# Reviewing an antibody interface on an Actinomycetes STAS domain

The antibody Fv reviewed here covers a patch of helices and loops on a STAS domain-containing protein from Actinomycetes. The surface offers exposed tyrosines, several aspartates, and a helical stretch of serines, leucines and methionine. All structures and outcomes below are computed predictions, and none is a laboratory measurement.

Target: MSLTWTTPQPGVARVHVAGDLDYDSADALTSGVDDRVRIGDLRELRVDCSDLAYCDSYGLSSLLMVRRRTASAGVPMHLDNRGPGLERLLRVTKTLDHLTGGTAGVREEQFDS

Starting design: VH: EVQLVESGGGLVQPGGSLRLSCAASGFTFDDYSVSWVRQAPGKGLEWVATIYLRNGKTYYLDSVKGRFTISRDSSKNTLYLQMNSLRAEDTAVYYCAPGLYVSMGYWGQGTLVTVSS VL: DIQMTQSPSSLSASVGDRVTITCKASQNIGYLLAWYQQKPGKAPKTLIYLAAFLYTGVPSRFSGSGSGTDFTLTISSLQPEDFATYFCLQDYPKPSTFGQGTKVEIK

Here is the predicted structure of the unmutated complex.
């Protein structure tokens, strides 16, 4: 598992998560977010899941800890580019709304029917 | 749907060996972790061993390390707990408990292991 | 190794009572805490996963809360079928450890 941090805009942190978010790797994400929240200038966190190959309950626990940490700091968090496996995990465990703050987006087809 | 059948329990003398089986159906083997948990008569629950099927990593309770080996037969969708050098304190009901997205989500019925002279 | 200290070890309660059971981890375990119910002669049954999420089929009178080191299981209005022993489980890091259990008995 590797993490790549970028700053696409002032106050926005993006972390690209590649590989497995699991028992061996979950703490790295939590620690990286804690470091950035502690600095105090973070206004938004973007977690890019496009190359996330696997996430288990330990990975999910780290996402929940990140959500709690960012929420306590008033920092919106987004889980971008979720693949089918992560989508299924979040829906089956009923954690999707919790991890997105209940702000799951309106789909583009809101103009249909 | 996940189904689990534990077997292989019985009476064995101290120093003996026993192999427990956990036969599973209705799941993709690579996505699970599976734990063995034991409960001595009248006592609480004690974790014994875990295998993470995605990467094959195994973990053991210190008191069983070197004596117990968890292994997998993917052709039969079956996990094993090989127990060697058994001691009286290993007497317990042994549960097989897989976790799909949650720790130890399903539990089998258990199989009794009695270590006695 | 992480120690899980469960409190109380036993309690007596009446139907309709609010029951609170706690688990304290000796180290931060995030949300990796589960709660189990066990009746005599039966296998354990999963109640709560990831500290706060109800397992399928578990009545809504059960709830879990906490993260890090301090965790709580609450039964909002105790029912006759809730008299059992309850265990918490820490599953990260290994070795995994159970609390010693809390026996909930009829008063």
């Amino acid at each position: 598992m590797s993490l790549t941090w970028t700053t696409p805009q002032p106050g926005v942190a993006r972390v690209h998560v590649a590989g497995d978010l699991d028992y061996d790797s979950a703490d790295a994400l939590t620690s990286g977010v804690d470091d950035r929240v502690r600095i105090g200038d973070l206004r938004e966190l973007r977690v890019d899941c496009s190359d996330l190959a696997y996430c288990d309950s330990y990975g999910l626990s780290s996402l929940l800890m990140v959500r709690r940490r960012t929420a306590s700091a008033g920092v919106p968090m987004h889980l971008d580019n979720r693949g089918p496996g992560l989508e299924r995990l979040l829906r089956v465990t009923k954690t999707l709304d919790h991890l997105t703050g209940g702000t799951a987006g309106v789909r583009e087809e809101q103009f249909d029917s | 749907e996940v189904q689990l059948v534990e077997s292989g329990g019985g009476l064995v003398q101290p120093g003996g060996s026993l192999r427990l089986s956990c036969a599973a159906s209705g799941f993709t083997f690579d996505d699970y972790s599976v734990s063995w948990v034991r409960q001595a008569p009248g006592k609480g629950l004690e974790w014994v061993a875990t295998i993470y099927l995605r990467n094959g990593k195994t973990y053991y309770l210190d008191s069983v390390k070197g004596r117990f080996t968890i292994s997998r037969d993917s052709s039969k969708n079956t996990l094993y707990l090989q127990m060697n050098s058994l001691r009286a304190e290993d007497t317990a009901v042994y549960y097989c408990a897989p976790g799909l997205y949650v720790s130890m989500g399903y539990w089998g019925q258990g199989t009794l292991v009695t270590v006695s002279s | 190794d992480i120690q899980m200290t469960q409190s109380p070890s036993s309690l007596s309660a009446s139907v309709g009572d609010r029951v609170t059971i706690t688990c304290k981890a000796s180290q931060n375990i995030g949300y990796l805490l589960a709660w189990y119910q066990q009746k005599p002669g039966k296998a354990p049954k999963t109640l709560i996963y990831l500290a706060a999420f109800l397992y399928t089929g578990v009545p809504s009178r059960f709830s879990g809360s906490g993260s890090g080191t301090d965790f709580t299981l609450t039964i909002s209005s105790l029912q006759p079928e809730d008299f059992a022993t309850y265990f918490c489980l820490q599953d990260y890091p290994k070795p995994s450890t159970f609390g010693q259990g809390t026996k909930v008995e009829i008063k």

Numbering is sequential along each chain. Antibody residues are marked heavy or light, and the starting sequence is the first working design.

## 1. Light Tyr92 to His

Light Tyr92, in CDR-L3, lies against target Tyr23, Asp27 and Tyr58 and hydrogen-bonds to Asp27. Histidine is predicted to be tolerated, with no clear gain, so tyrosine stays. The new ring keeps all those contacts, although light Tyr31 and Phe53 each lose one. A flat ring that can donate a hydrogen bond seems to suit this site.

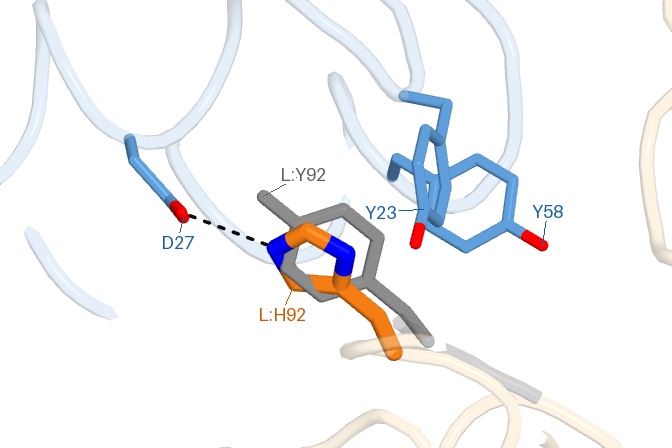
Light Tyr92 to His beside target Tyr23, Asp27 and Tyr58, with the old side chain gray, the new one orange and target residues blue. Throughout, dashed lines are the polar contacts of just the one model drawn; the text follows the consensus of the predictions, so the two can differ.

## 2. Heavy Tyr52 to Leu, light Tyr92 to Trp

Heavy Tyr52, in CDR-H2, touches and hydrogen-bonds to target Tyr58, which light Tyr92 also contacts. Computed binding goes down, and the pair is dropped. The variant cannot be placed reliably on the target, so neither its contacts nor the responsible replacement can be identified.

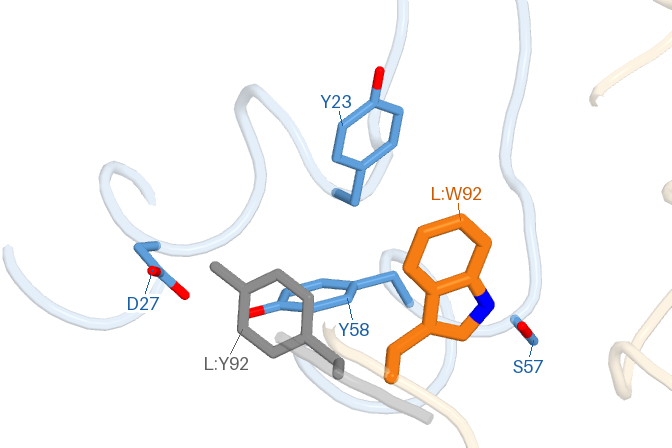
Light Tyr92 to Trp with target Tyr23, Asp27, Ser57 and Tyr58.

## 3. Light Leu32 to Arg, light Tyr92 to Leu

Light Leu32, in CDR-L1, rests on target Tyr58 and Ser61, while light Tyr92 bonds to target Asp27. This pair is predicted to be damaging and is set aside. The arginine forms a salt bridge with Asp27 but leaves Tyr58. The leucine still touches Tyr23 and Tyr58 but loses Asp27. The salt bridge apparently cannot repay the combined losses.

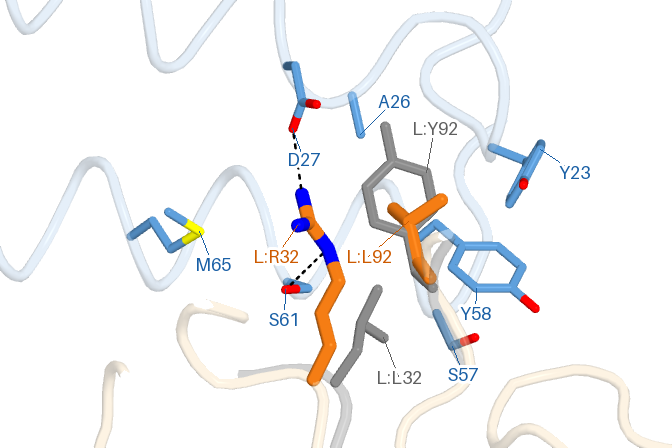
Light Leu32 to Arg and light Tyr92 to Leu near target Tyr23, Asp27, Tyr58 and Ser61.

## 4. Light Gly30 to Val, light Leu32 to Ser

Light Gly30 only grazes target Ser61 and Met65, and light Leu32 meets Tyr58 and Ser61. Computed binding falls sharply, leaving the working design unchanged. No dependable structure emerges. Branched valine might strain the loop, or small serine might leave a gap, but both ideas are conjecture.

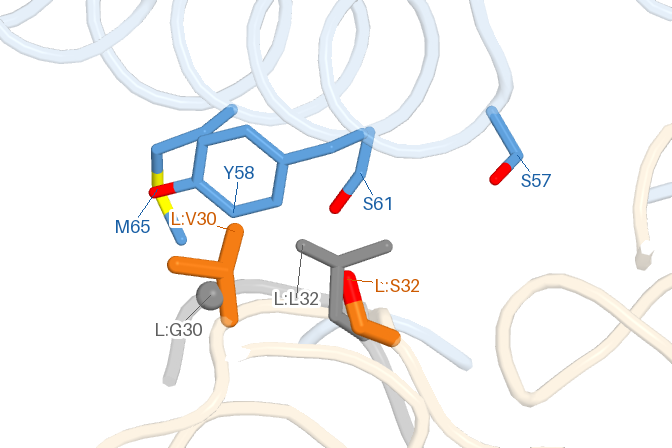
Light Gly30 to Val and light Leu32 to Ser with target Ser57, Tyr58, Ser61 and Met65.

## 5. Heavy Tyr52 to Phe

This replacement removes the hydroxyl from heavy Tyr52, a hydrogen-bond partner of target Tyr58. It is predicted to be advantageous and enters the working design. Phenylalanine contacts both target Tyr23 and Tyr58. Around Tyr58, light Lys94 gains a hydrogen bond, and light Asp91 trades its backbone bond for packing. The ring probably matters more than the hydroxyl, whose role another residue can fill.

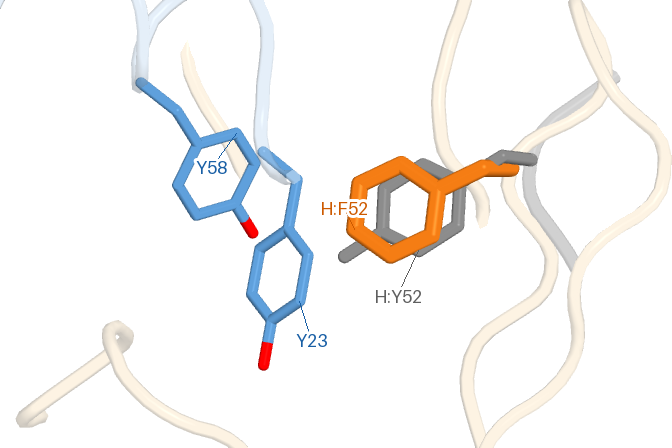
Heavy Tyr52 to Phe beside target Tyr23 and Tyr58.

## 6. Heavy Asn55 to Asp, heavy Ser103 to Gly

Heavy Asn55, in CDR-H2, hydrogen-bonds to target Asp24, and heavy Ser103, in CDR-H3, brushes Ser57 and Tyr58. Together the replacements lower computed binding, and neither is kept. The new aspartate puts a negative charge near Asp24 in place of the bond, while glycine only skims Ser57. Repulsion is plausible, though the glycine may also contribute.

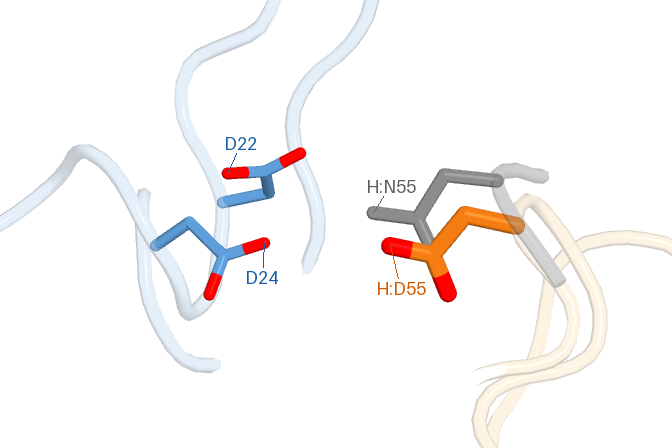
Heavy Asn55 to Asp near target Asp22 and Asp24.

## 7. Light Tyr31 to Asp

Light Tyr31, in CDR-L1, spreads across target Leu64, Met65, Arg68 and Phe111. Aspartate is predicted to be tolerated without improving matters, so tyrosine remains. The shorter side chain touches Ser61 and Met65 and hydrogen-bonds to Ser61, while heavy Tyr101 loses target Leu89. The polar bond may offset the lost packing.

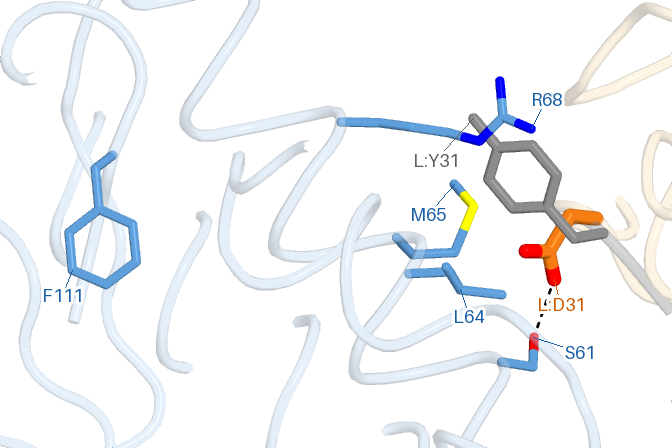
Light Tyr31 to Asp with target Ser61, Leu64, Met65, Arg68 and Phe111.

## 8. Heavy Ser103 to His, light Asp91 to Trp

Heavy Ser103 sits at the margin of target Ser57 and Tyr58, and light Asp91, in CDR-L3, touches and hydrogen-bonds to Tyr58. The pair is predicted to be severely damaging and is discarded. Histidine gains a bond to Tyr58, but tryptophan contacts only Ser57. Two larger side chains may crowd this area, and their effects cannot be separated.

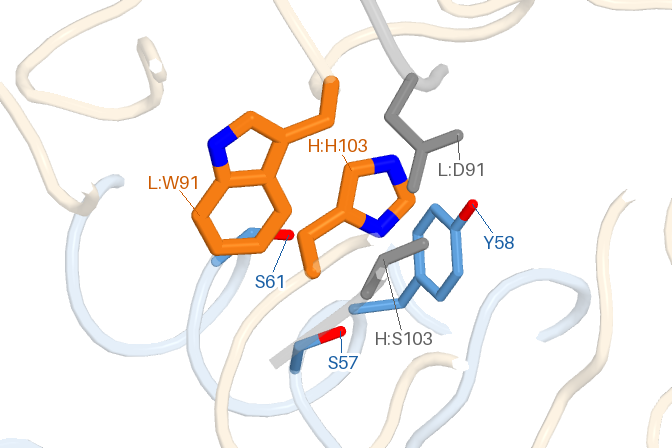
Heavy Ser103 to His and light Asp91 to Trp around target Ser57, Tyr58 and Ser61.

## 9. Heavy Phe52 to Ser

Heavy Phe52 lies against target Tyr23 and Tyr58. With serine there, computed binding drops steeply, so phenylalanine stays. Serine makes no consistent target contact. Heavy Asp31 also loses target Tyr54, and light Asp91 loses its packing against Tyr58. The missing ring probably supports neighboring contacts as well as its own.

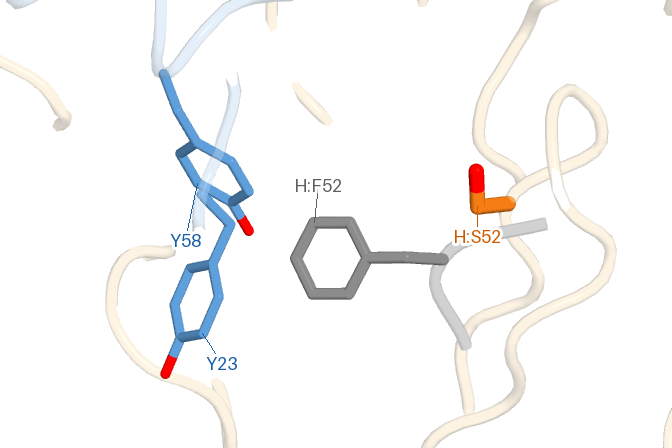
Heavy Phe52 to Ser with target Tyr23 and Tyr58.

## 10. Light Ala52 to Leu

Light Ala52, in CDR-L2, contacts Phe111 near the target's C-terminus. Computed binding goes up with leucine, which joins the working design. The leucine leaves Phe111 and only brushes target His98, while light Tyr31 gains contact with target Ser61. These small shifts do not clearly explain the gain.

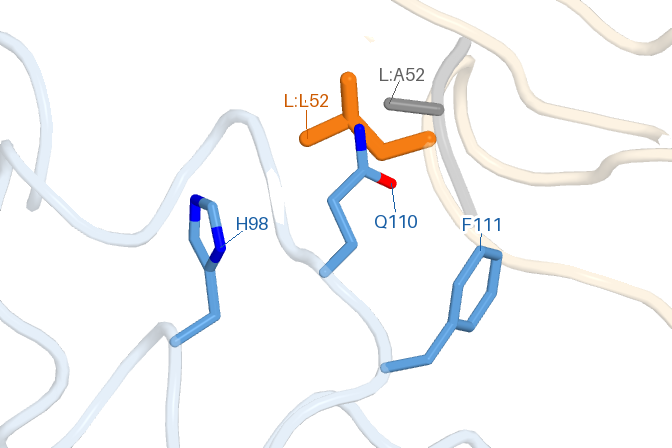
Light Ala52 to Leu with target His98, Gln110 and Phe111.

## 11. Light Gly30 to Glu

Light Gly30 has only glancing contact with target Ser61 and Met65. Glutamate is predicted to be damaging and is not adopted. It reaches Met65 but brings its carboxylate close to target Asp27, and heavy Tyr101 loses target Val92. Charge repulsion likely outweighs the added contact.

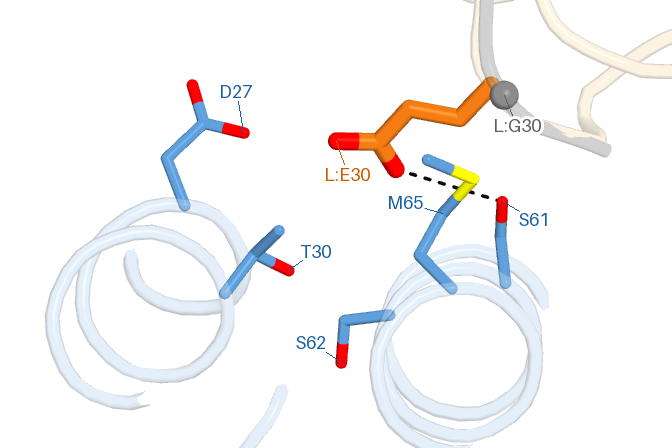
Light Gly30 to Glu near target Asp27, Ser61 and Met65.

## 12. Heavy Lys57 to Ile

Heavy Lys57, in CDR-H2, lies against target Asp24 and forms a salt bridge with it. Computed binding is essentially unchanged by isoleucine, and lysine is retained. Isoleucine hardly reaches Asp24, and heavy Asn55 loses its bond there, while heavy Tyr32 picks up target Asp56. Either the salt bridge contributes little or the new contact compensates.

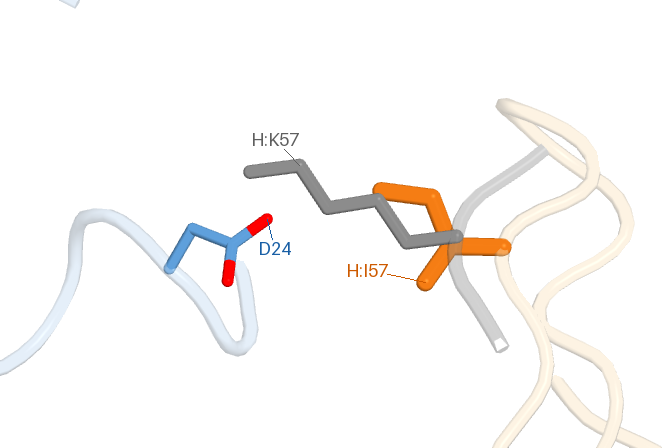
Heavy Lys57 to Ile beside target Asp24.

## 13. Heavy Phe52 to Leu

Here an aliphatic side chain replaces the ring that touches target Tyr23 and Tyr58. The replacement is predicted to be strongly damaging, and phenylalanine remains. Like serine, leucine holds no stable target contact. Heavy Asp31 again loses target Tyr54, and heavy Asn55 loses its bond to target Asp24. Hydrophobicity alone seems insufficient without an aromatic ring's reach and flat face.

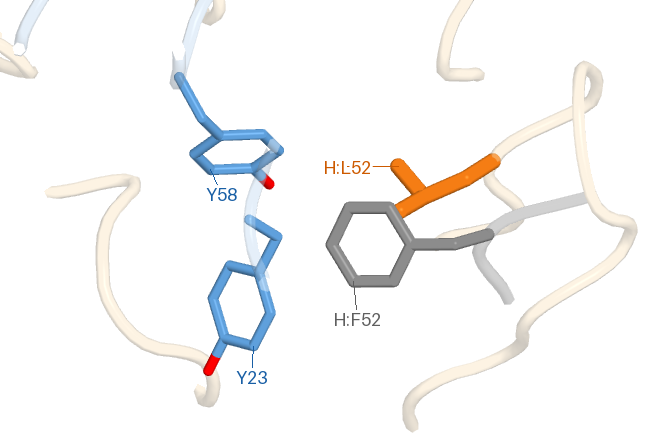
Heavy Phe52 to Leu with target Tyr23 and Tyr58.

## 14. Light Tyr92 to Leu

Light Tyr92, which contacts target Tyr23, Asp27 and Tyr58, now changes to leucine alone. Computed binding goes down markedly, so tyrosine is kept. Leucine retains both target tyrosines but loses Asp27, and heavy Phe52 slips off Tyr23. New contacts from light Asp91 and Pro93 do not rescue it. Since histidine is tolerated, the likely need is a ring able to bond to Asp27.

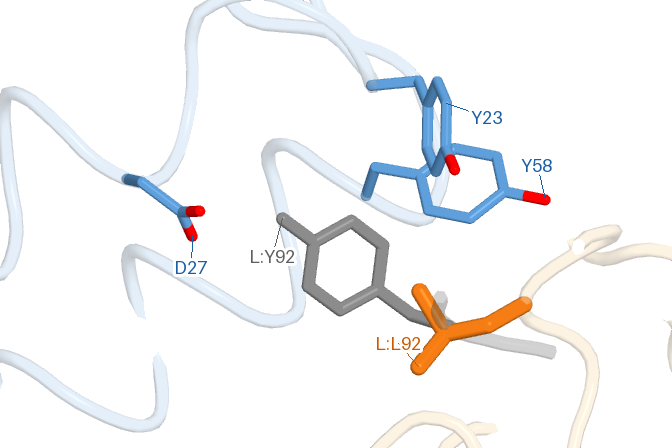
Light Tyr92 to Leu with target Tyr23, Asp27 and Tyr58.

## 15. Light Gly30 to Asn, light Leu32 to Asn

Light Gly30 skirts target Ser61 and Met65, and light Leu32 sits against Tyr58 and Ser61. The two asparagines are predicted to be advantageous and are carried forward. Light Asn30 contacts Met65 without glutamate's charge, and light Asn32 hydrogen-bonds to Ser61. Light Leu50 gains target Ser57 and light Asp91 regains its backbone bond to Tyr58, though heavy Tyr101 loses target Val92. Neutral amides appear to suit this partly polar helix, but neither earns the credit alone.

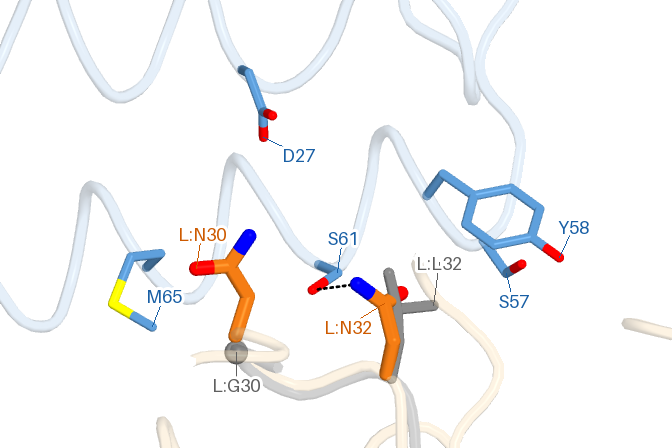
Light Gly30 to Asn and light Leu32 to Asn with target Asp27, Ser57, Tyr58, Ser61 and Met65.

## The resulting design

The best design combines heavy Tyr52 to Phe with light Gly30 to Asn, Leu32 to Asn and Ala52 to Leu. Its predicted binding is far better than that of the start, and its interface is modelled with confidence.

Final design: VH: EVQLVESGGGLVQPGGSLRLSCAASGFTFDDYSVSWVRQAPGKGLEWVATIFLRNGKTYYLDSVKGRFTISRDSSKNTLYLQMNSLRAEDTAVYYCAPGLYVSMGYWGQGTLVTVSS VL: DIQMTQSPSSLSASVGDRVTITCKASQNINYNLAWYQQKPGKAPKTLIYLALFLYTGVPSRFSGSGSGTDFTLTISSLQPEDFATYFCLQDYPKPSTFGQGTKVEIK

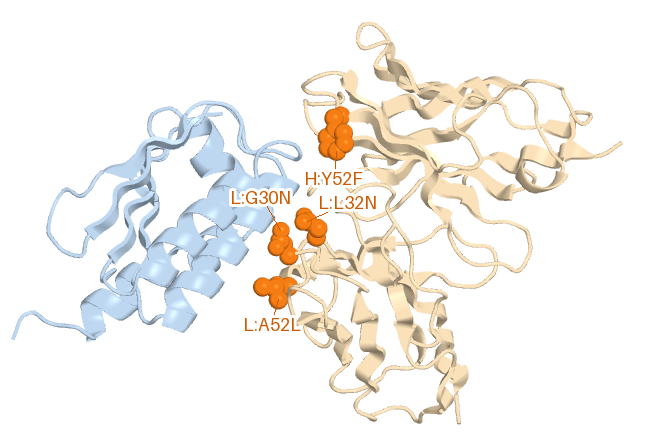
The final complex, with the target pale blue, the binder pale orange and side chains that differ from the start as orange spheres.

## What this target wants

The predictions favor rings against target Tyr23 and Tyr58. Heavy position 52 does best with phenylalanine, and light position 92 wants tyrosine or histidine, either of which also bonds to target Asp27. Light Asp91 and Lys94 supply hydrogen bonds to Tyr58.

Along target Ser61 and Met65, the predictions favor paired asparagines at light positions 30 and 32. Leucine is preferred to alanine at light position 52, for unclear reasons, while light position 31 and heavy position 57 allow some variation. Light Leu50 and Phe53 cover target Leu64, and heavy Arg54 pairs with target Asp20, but no variant tests them.

The predictions argue against serine or leucine at heavy position 52, leucine at light position 92, and negative charge near target Asp27. With less certainty, because the replacements come in pairs, they also disfavor negative charge beside target Asp24 and added bulk at light position 91 and heavy position 103.